Side-chain recognition between a nanobody and an NmrA-like protein

A surface that sets charged groups beside hydrocarbon poses a double problem: a partner must cover the greasy parts without stranding the charges away from water. The site considered here, on an NmrA-like domain-containing protein from Rhizopus, is of this kind, with helices that mix aromatic, aliphatic and charged side chains next to largely acidic loops. The binder is a nanobody of 117 residues.

Target sequence: MHTTIITNGDSLLGYAVAFKFLTTSKSESRKYRIFCREKQTLKELELLGAEVIETDYKDEALMCRMLRGVSYIMLVPEYSSNRIKEAQLIMECAKKEKVDYMTLFS

Starting nanobody: QVQLVESGGGLVQAGGSLRLSCAASGIGGIILYMAWYRQDPGKQRALVARIILRGLTLYDDSVKGRFTISRDNAKNTVHLQMNSLKPEDTAVYYCNARGFRGGANYWGQGTQVTVSS

A model of the two together, with the target as the first chain:
């Protein structure tokens, strides 16, 4: 079982990345966990098999729990005044949870 | 100026059909989905059906199998085919166009649907 995190799934780029992986993935051993700020817009991704997690990227306990056992993190950028701080929290939790791979998607 | 204009509402007997249409104009951003909501007096608007740009649809359970949403992306127009109407379907129906986070969220003025027994 390989769990992949995709961040900012309610942004244009994050949604497009998530949708592409969900519709082209052939393996039941691949799971996608989508982080977003507003999960109401992502119900269709749940129908495609994604686990959608609503977060403001500030809750360290939640973030570390959601990264436990995760194989890959796809950091999808979005313009916000807090984007560096959000990425720092994700990276800190990824180190604590020993996530093997992290990629900046751009 | 963004405008969402609903049409097709009216009075119909139970078991009948109506087709709602919503034409969007003046939208300058990318729209993730177009939707129909209903509002009962004293309640929040509730989703009836929505359709994303790629064509995937979502329906409230109470209308599944009876209502069909469709979208003409070239004209930013959405339709709701309402079949097998029941008195419980009586409400004001609103067209909604929703963008991605931080983007558009536009509403029409609503159209009345009344289903008599």
């Amino acid at each position: 079982m390989h769990t992949t995190i995709i961040t900012n799934g309610d942004s244009l780029l994050g949604y497009a990345v998530a949708f592409k992986f969900l519709t082209t993935s052939k393996s039941e051993s691949r799971k996608y966990r989508i982080f977003c700020r507003e999960k109401q817009t992502l119900k269709e991704l749940e129908l495609l098999g994604a686990e959608v997690i609503e977060t403001d990227y500030k809750d360290e306990a939640l973030m570390c729990r959601m990264l436990r056992g995760v194989s890959y993190i796809m950091l999808v950028p979005e313009y916000s005044s807090n984007r560096i701080k959000e990425a720092q929290l994700i990276m800190e939790c990824a180190k604590k949870e020993k996530v093997d791979y992290m990629t900046l998607f751009s | 100026q963004v405008q969402l204009v609903e049409s097709g509402g009216g009075l119909v007997q139970a078991g009948g059909s109506l087709r709602l249409s919503c034409a969007a104009s003046g939208i300058g951003g990318i729209i993730l989905y177009m939707a129909w909501y209903r509002q009962d007096p004293g309640k929040q608007r509730a989703l009836v059906a929505r359709i994303i740009l790629r064509g995937l649809t979502l329906y409230d359970d109470s209308v599944k199998g009876r209502f069909t949403i469709s979208r003409d992306n070239a004209k930013n127009t959405v339709h709701l085919q309402m079949n097998s109407l029941k008195p419980e379907d009586t409400a004001v129906y609103y067209c909604n166009a929703r963008g991605f986070r931080g983007g558009a969220n536009y509403w029409g003025q609503g159209t009345q649907v009344t289903v008599s027994s």

Residues are numbered sequentially along each chain, not by an antibody convention. Every structure is a prediction, and every verdict on binding is computed from those structures rather than measured. All substitutions are in the binder's three recognition loops, CDR1 to CDR3. Each design is made from and compared with the parent, the best design up to that point, and replaces it only if predicted to improve on it.

As far as binding the target goes, combining I52V and L58Y in CDR2 with F100W in CDR3 is predicted to be strongly detrimental. In the parent, I52 rests on the target's E44, L58 on its K43, and F100 on its S11, L12 and Y15. The variant cannot be placed reliably on the target, so its contacts are unknown, and no single substitution can be blamed.

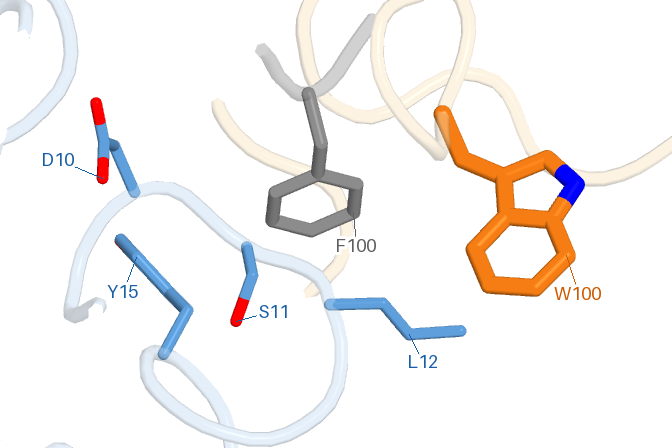
F100W, laid onto the parent's pose near D10, S11, L12 and Y15, with the old side chain gray, the new one orange and target residues blue. The close-ups each come from a single predicted structure, whose polar contacts are dashed; only those that persist from model to model count as bonds in the text.

The computed outcome of L58I alone is a loss of binding. Leucine here lies against the target's K43, and isoleucine leaves the pose uncertain. Since the two are isomers, the position may be sensitive to shape, with branching next to the backbone less suitable.

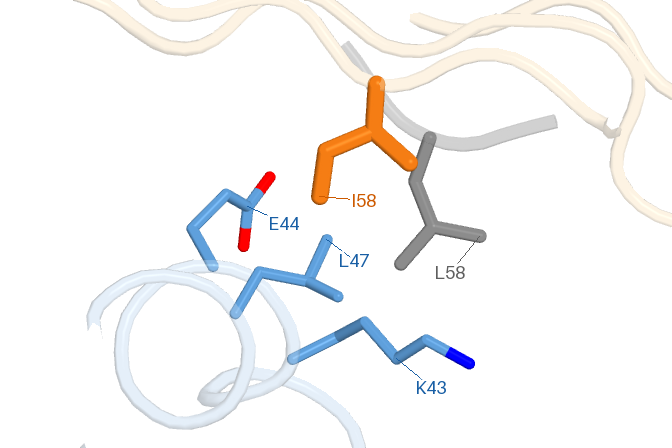
L58I with target residues K43, E44 and L47.

The T57L variant's predicted grip is far looser than the parent's. This CDR2 threonine only grazes the target's L47, and the variant has no dependable pose. So marginal a contact does not explain the loss; an effect on the loop's own shape is possible.

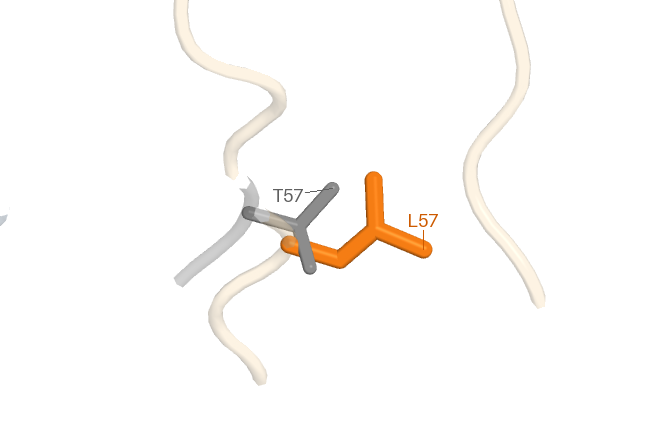
T57L, with no target residue near enough to draw.

Together, R50K and R54K in CDR2 are expected to render the binder much less potent. R50 forms a salt bridge with the target's E44 and a hydrogen bond to the backbone of its Q40, while R54 leans on its F19. Lysine keeps the charge but lacks the flat guanidinium group with its several hydrogen-bond donors. No firm pose emerges, which suggests that charge alone is insufficient at one or both positions.

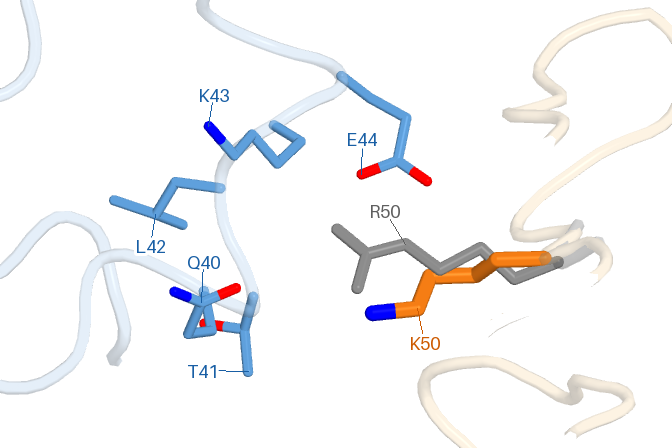
R50K, laid onto the parent's pose beside target residues Q40 to E44.

For binding, the set T57R, L58I and R98S is modelled as highly detrimental, and the complex is ill-defined. Serine at 98, in CDR3, cannot reproduce arginine's salt bridge to the target's E38 and offers little to lay against its T41. The loss exceeds that of L58I alone, so T57R, R98S or both probably add to it.

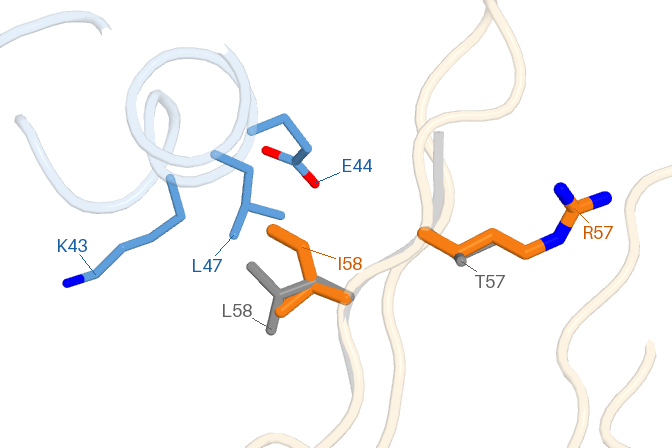
L58I and T57R, laid onto the parent's pose near K43, E44 and L47.

The predicted outcome of R54M with F100I is a loss of binding. Both positions lie against aromatic rings of the target, F19 and Y15 respectively, and both trade a flat group for an aliphatic one. Poorer packing is plausible, but there is no trustworthy pose to show it.

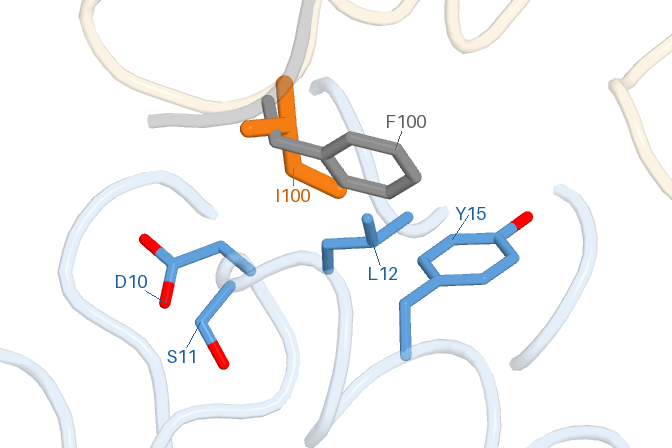
F100I with target residues D10, S11, L12 and Y15.

With F100W alone, the modelled grip is much looser than before, and the placement is again unreliable. Tryptophan is still aromatic, so the space beside the target's S11, L12 and Y15 may suit only the smaller ring. This substitution could by itself account for the loss in the first design.

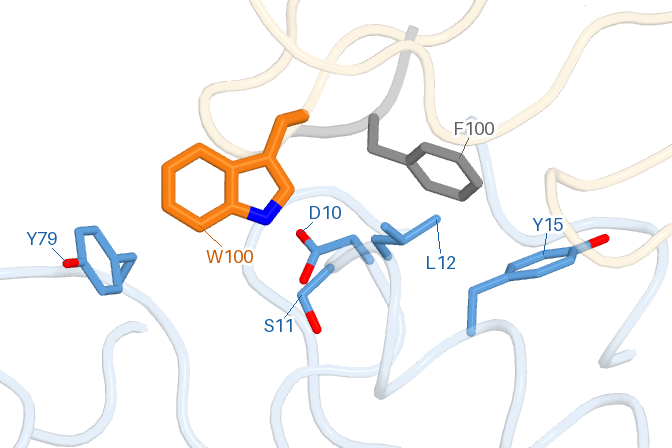
F100W with target residues D10, S11, L12, Y15 and Y79.

Y33H in CDR1, with R98G and R101T in CDR3, renders the binder far less potent in the prediction, leaving no credible pose. In the parent, Y33 covers the target's T41, R98 pairs with its E38, and R101 forms salt bridges with its D10 and E78. Removing two positive charges from an acidic region is a likely cause, though the three effects cannot be separated.

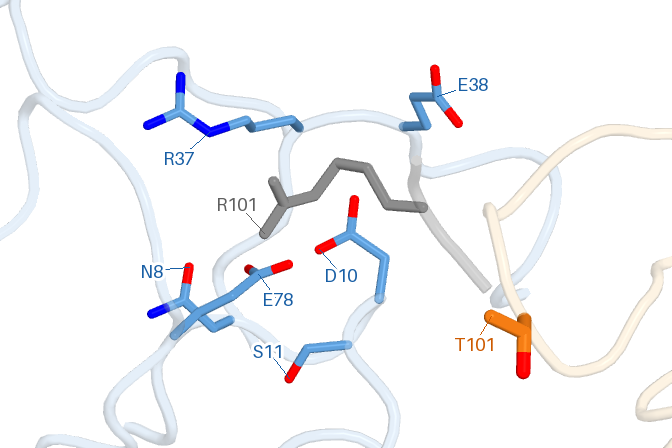
R101T, laid onto the parent's pose near D10, R37, E38 and E78.

As far as computed binding goes, R101D alone is severely detrimental. Besides its salt bridges, R101 lies along the target's R37 and E38 and makes a backbone-to-backbone hydrogen bond with its D10. The variant's pose is unresolved, but a short carboxylate among acidic groups would presumably be repelled, outweighing any relief from no longer having a positive charge near R37.

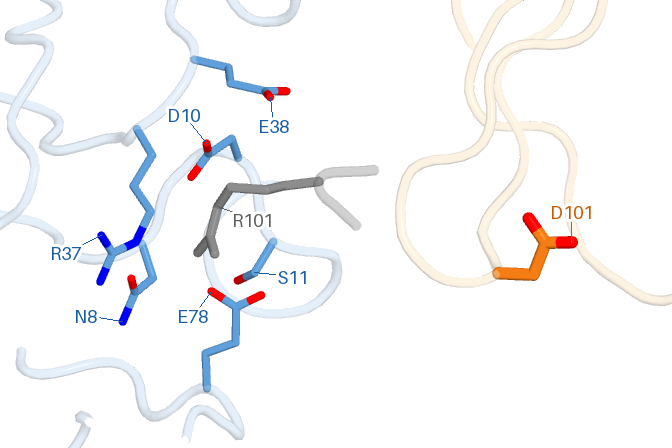
R101D, laid onto the parent's pose near D10, R37, E38 and E78.

The expected outcome of R50Q, F100Q and R101D is a large loss of binding, with no settled pose. Glutamine offers neither a charge for the target's E44 nor a ring for its L12 and Y15. Because R101D is already so costly, little can be learned about either glutamine.

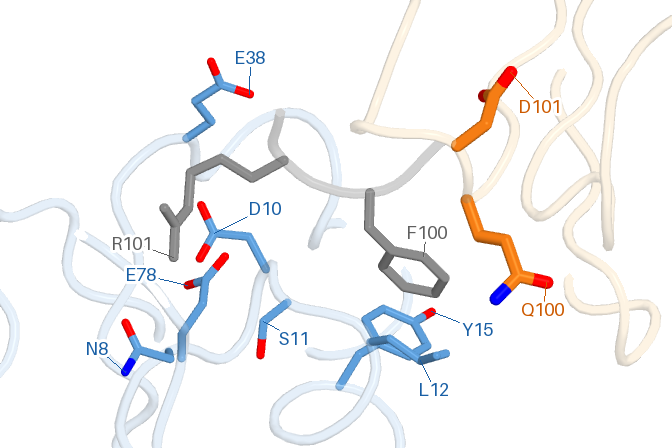
R101D and F100Q, laid onto the parent's pose near D10, L12, Y15, E38 and E78.

The grip of the variant carrying R54I and R101N is predicted to be far looser, and its position on the target is uncertain. Asparagine brings no negative charge, yet lacks arginine's reach and attraction for the target's D10 and E78. Neutrality may therefore not be enough at 101, although the change opposite the target's F19 could also contribute.

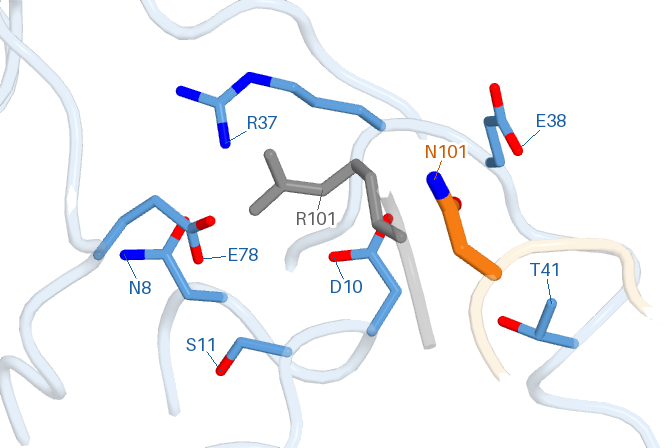
R101N with target residues D10, R37, E38 and E78.

I30P, in CDR1, is predicted to render the binder more potent. Proline touches the target's L12 just as isoleucine does, and R101 gives up its packing against the target's E38, so the contacts do not explain the gain. Proline restricts the backbone and may hold the loop in a useful shape. This design becomes the parent.

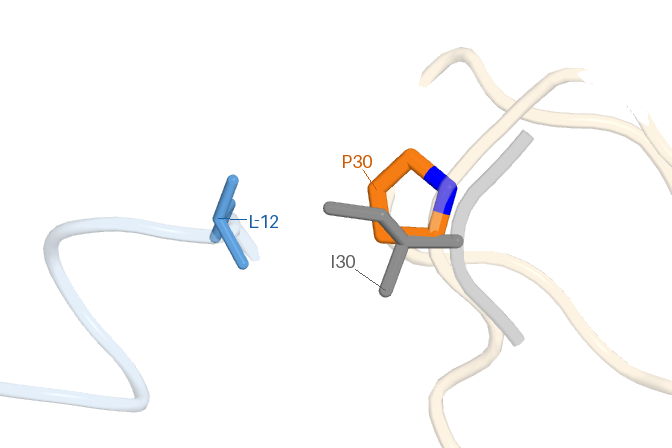
I30P with target residue L12.

Where binding is concerned, G28T with L32M, both in CDR1, is modelled as beneficial. Position 28 makes no lasting contact in either form. L32 meets the target's Y15 and T41, whereas the longer, unbranched methionine also reaches its D10 and L42, and the binder's R50 now touches T41. The wider contact points toward methionine, but threonine could act through the loop's shape. Both are carried forward.

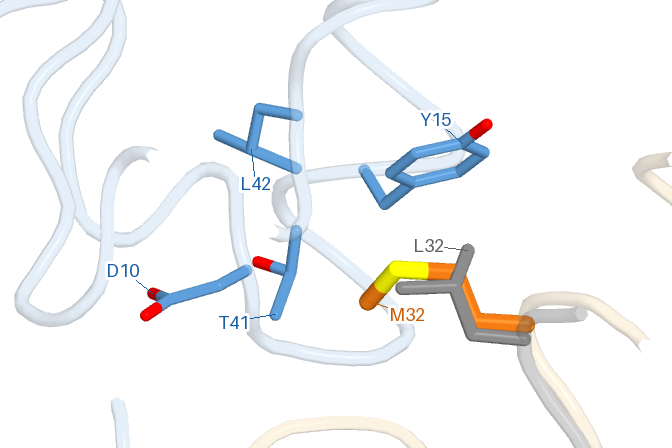
L32M with target residues D10, Y15, T41 and L42.

The computed outcome of I52M, L53I and R54Y in CDR2 is a gain in binding. Position 52 keeps the target's E44 and exchanges F19 for Y15. Position 53, previously without a steady partner, meets Y15, and tyrosine at 54 extends arginine's contact with F19 to Y15 and A16. The binder's L56 also reaches F19, while M32 loses L42. Fuller burial of the target's aromatic patch probably underlies the gain, and all three substitutions enter the parent.

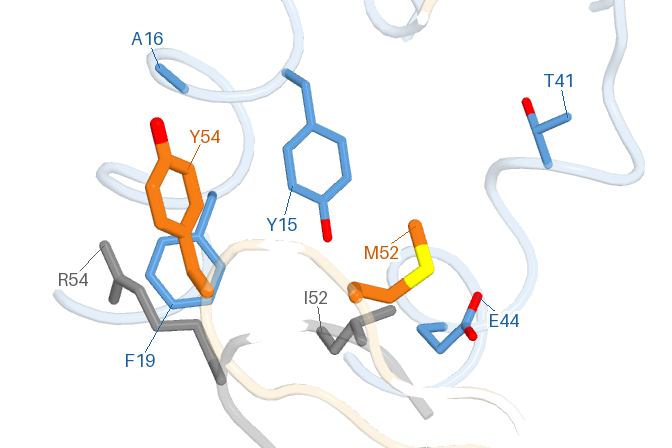
I52M and R54Y with target residues Y15, A16, F19, T41 and E44.

With M32L and M52I, which restore two original residues, the predicted grip is looser than the parent's. Position 32 loses the target's D10 and position 52 its Y15, while the binder's I53, Y54 and L56 lose Y15, A16 and F19 respectively. F100 gains a contact and R101 a salt bridge with D10, without making up the difference. At least one methionine evidently matters, perhaps because a flexible chain lets its neighbours settle. Both methionines are retained.

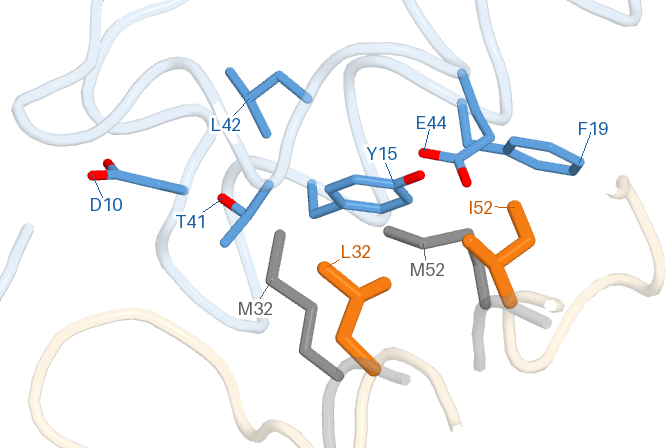
M32L and M52I with target residues D10, Y15, F19, T41, L42 and E44.

P30Y in CDR1 with L56K in CDR2 renders the binder much less potent in the model. Tyrosine still touches the target's L12, but lysine keeps only E44 of leucine's partners, abandoning F19 and L48. The binder's I53 also loses Y15, and L58 loses E44. A charge probably suits this hydrophobic patch poorly even with a glutamate nearby, though removing the proline may share the blame.

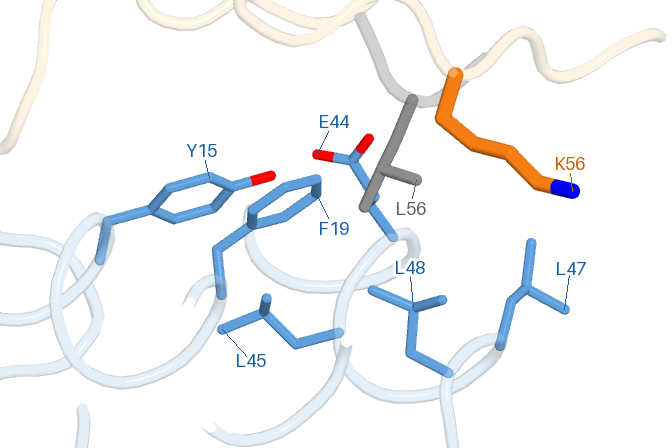
L56K with target residues Y15, F19, E44, L45, L47 and L48.

As far as predicted binding goes, A104V is neutral. Neither side chain at this CDR3 position has a steady contact with the target, so the added hydrocarbon apparently has nothing to cover. The parent stands.

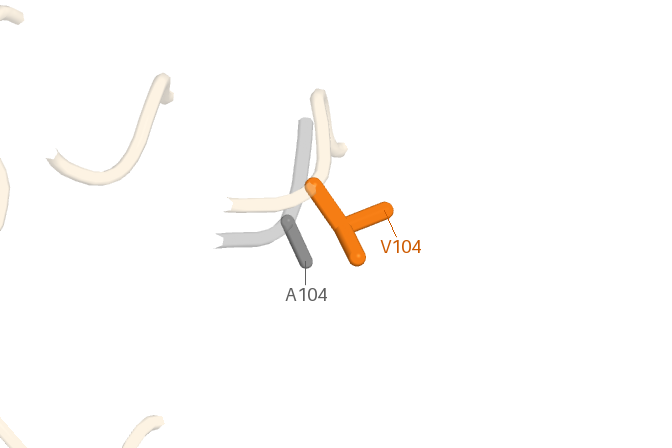
A104V, with no target residue near enough to draw.

The expected outcome of N105D, also in CDR3, is no real change in binding. Neither residue engages the target consistently, which suggests that a negative charge is tolerated away from the interface. It is not adopted.

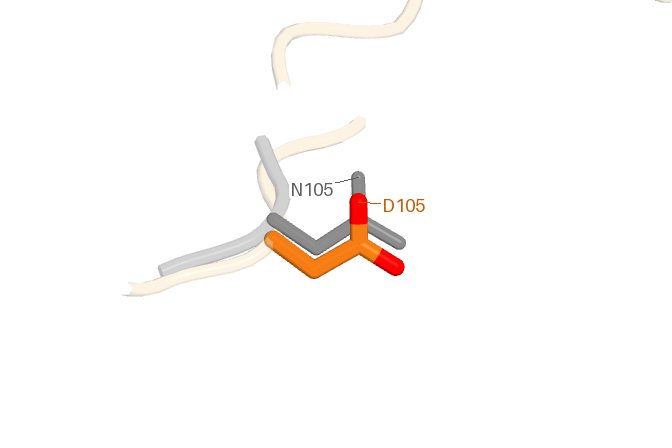
N105D, with no target residue near enough to draw.

The variant with Y54I and R101D has a computed grip far looser than the parent's. Isoleucine keeps the target's Y15 and F19 but loses A16, and the binder's I53 slips off Y15. Aspartate preserves the backbone hydrogen bond to the target's D10 and touches S11, but arginine's packing on D10, R37 and E78 is gone. Given the earlier result for R101D alone, the backbone bond seems unable to compensate for this side chain.

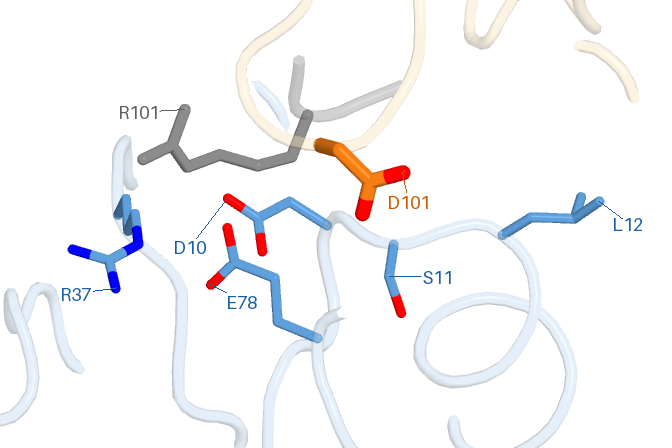
R101D with target residues D10, S11, L12, R37 and E78.

The best design overall carries G28T, I30P, L32M, I52M, L53I and R54Y. It is predicted to bind far better than the starting nanobody, with a confidently modelled interface.

Final nanobody: QVQLVESGGGLVQAGGSLRLSCAASGITGPIMYMAWYRQDPGKQRALVARIMIYGLTLYDDSVKGRFTISRDNAKNTVHLQMNSLKPEDTAVYYCNARGFRGGANYWGQGTQVTVSS

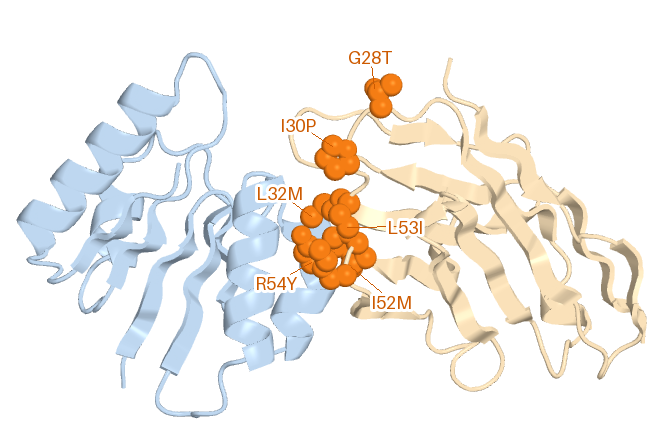
The final complex, with the target pale blue, the binder pale orange and the side chains that differ from the start as orange spheres.

The predictions favor a binder that covers the target's hydrophobic helical surface and meets its acidic residues with arginine. On the hydrophobic side, they favor proline at binder position 30 against L12, phenylalanine at 100 against L12 and Y15, and leucine at 56 against F19 and L48. The flexible M32 and M52, with I53 and Y54, gather around the target's Y15, although their support comes only from combined substitutions. Y33 and L58 cover the target's T41 and K43. On the charged side, the binder's R50 pairs with E44, R98 pairs with E38, and R101 lies between D10 and E78, with the evidence most direct for R101.

The predictions disfavor a negative charge at 101, tryptophan at 100, isoleucine at 58 and leucine at 57. Less certainly, they argue against lysine at 56 and against shortening or neutralizing the three interface arginines. The changes tried at 104 and 105, away from the target, offer no expected advantage.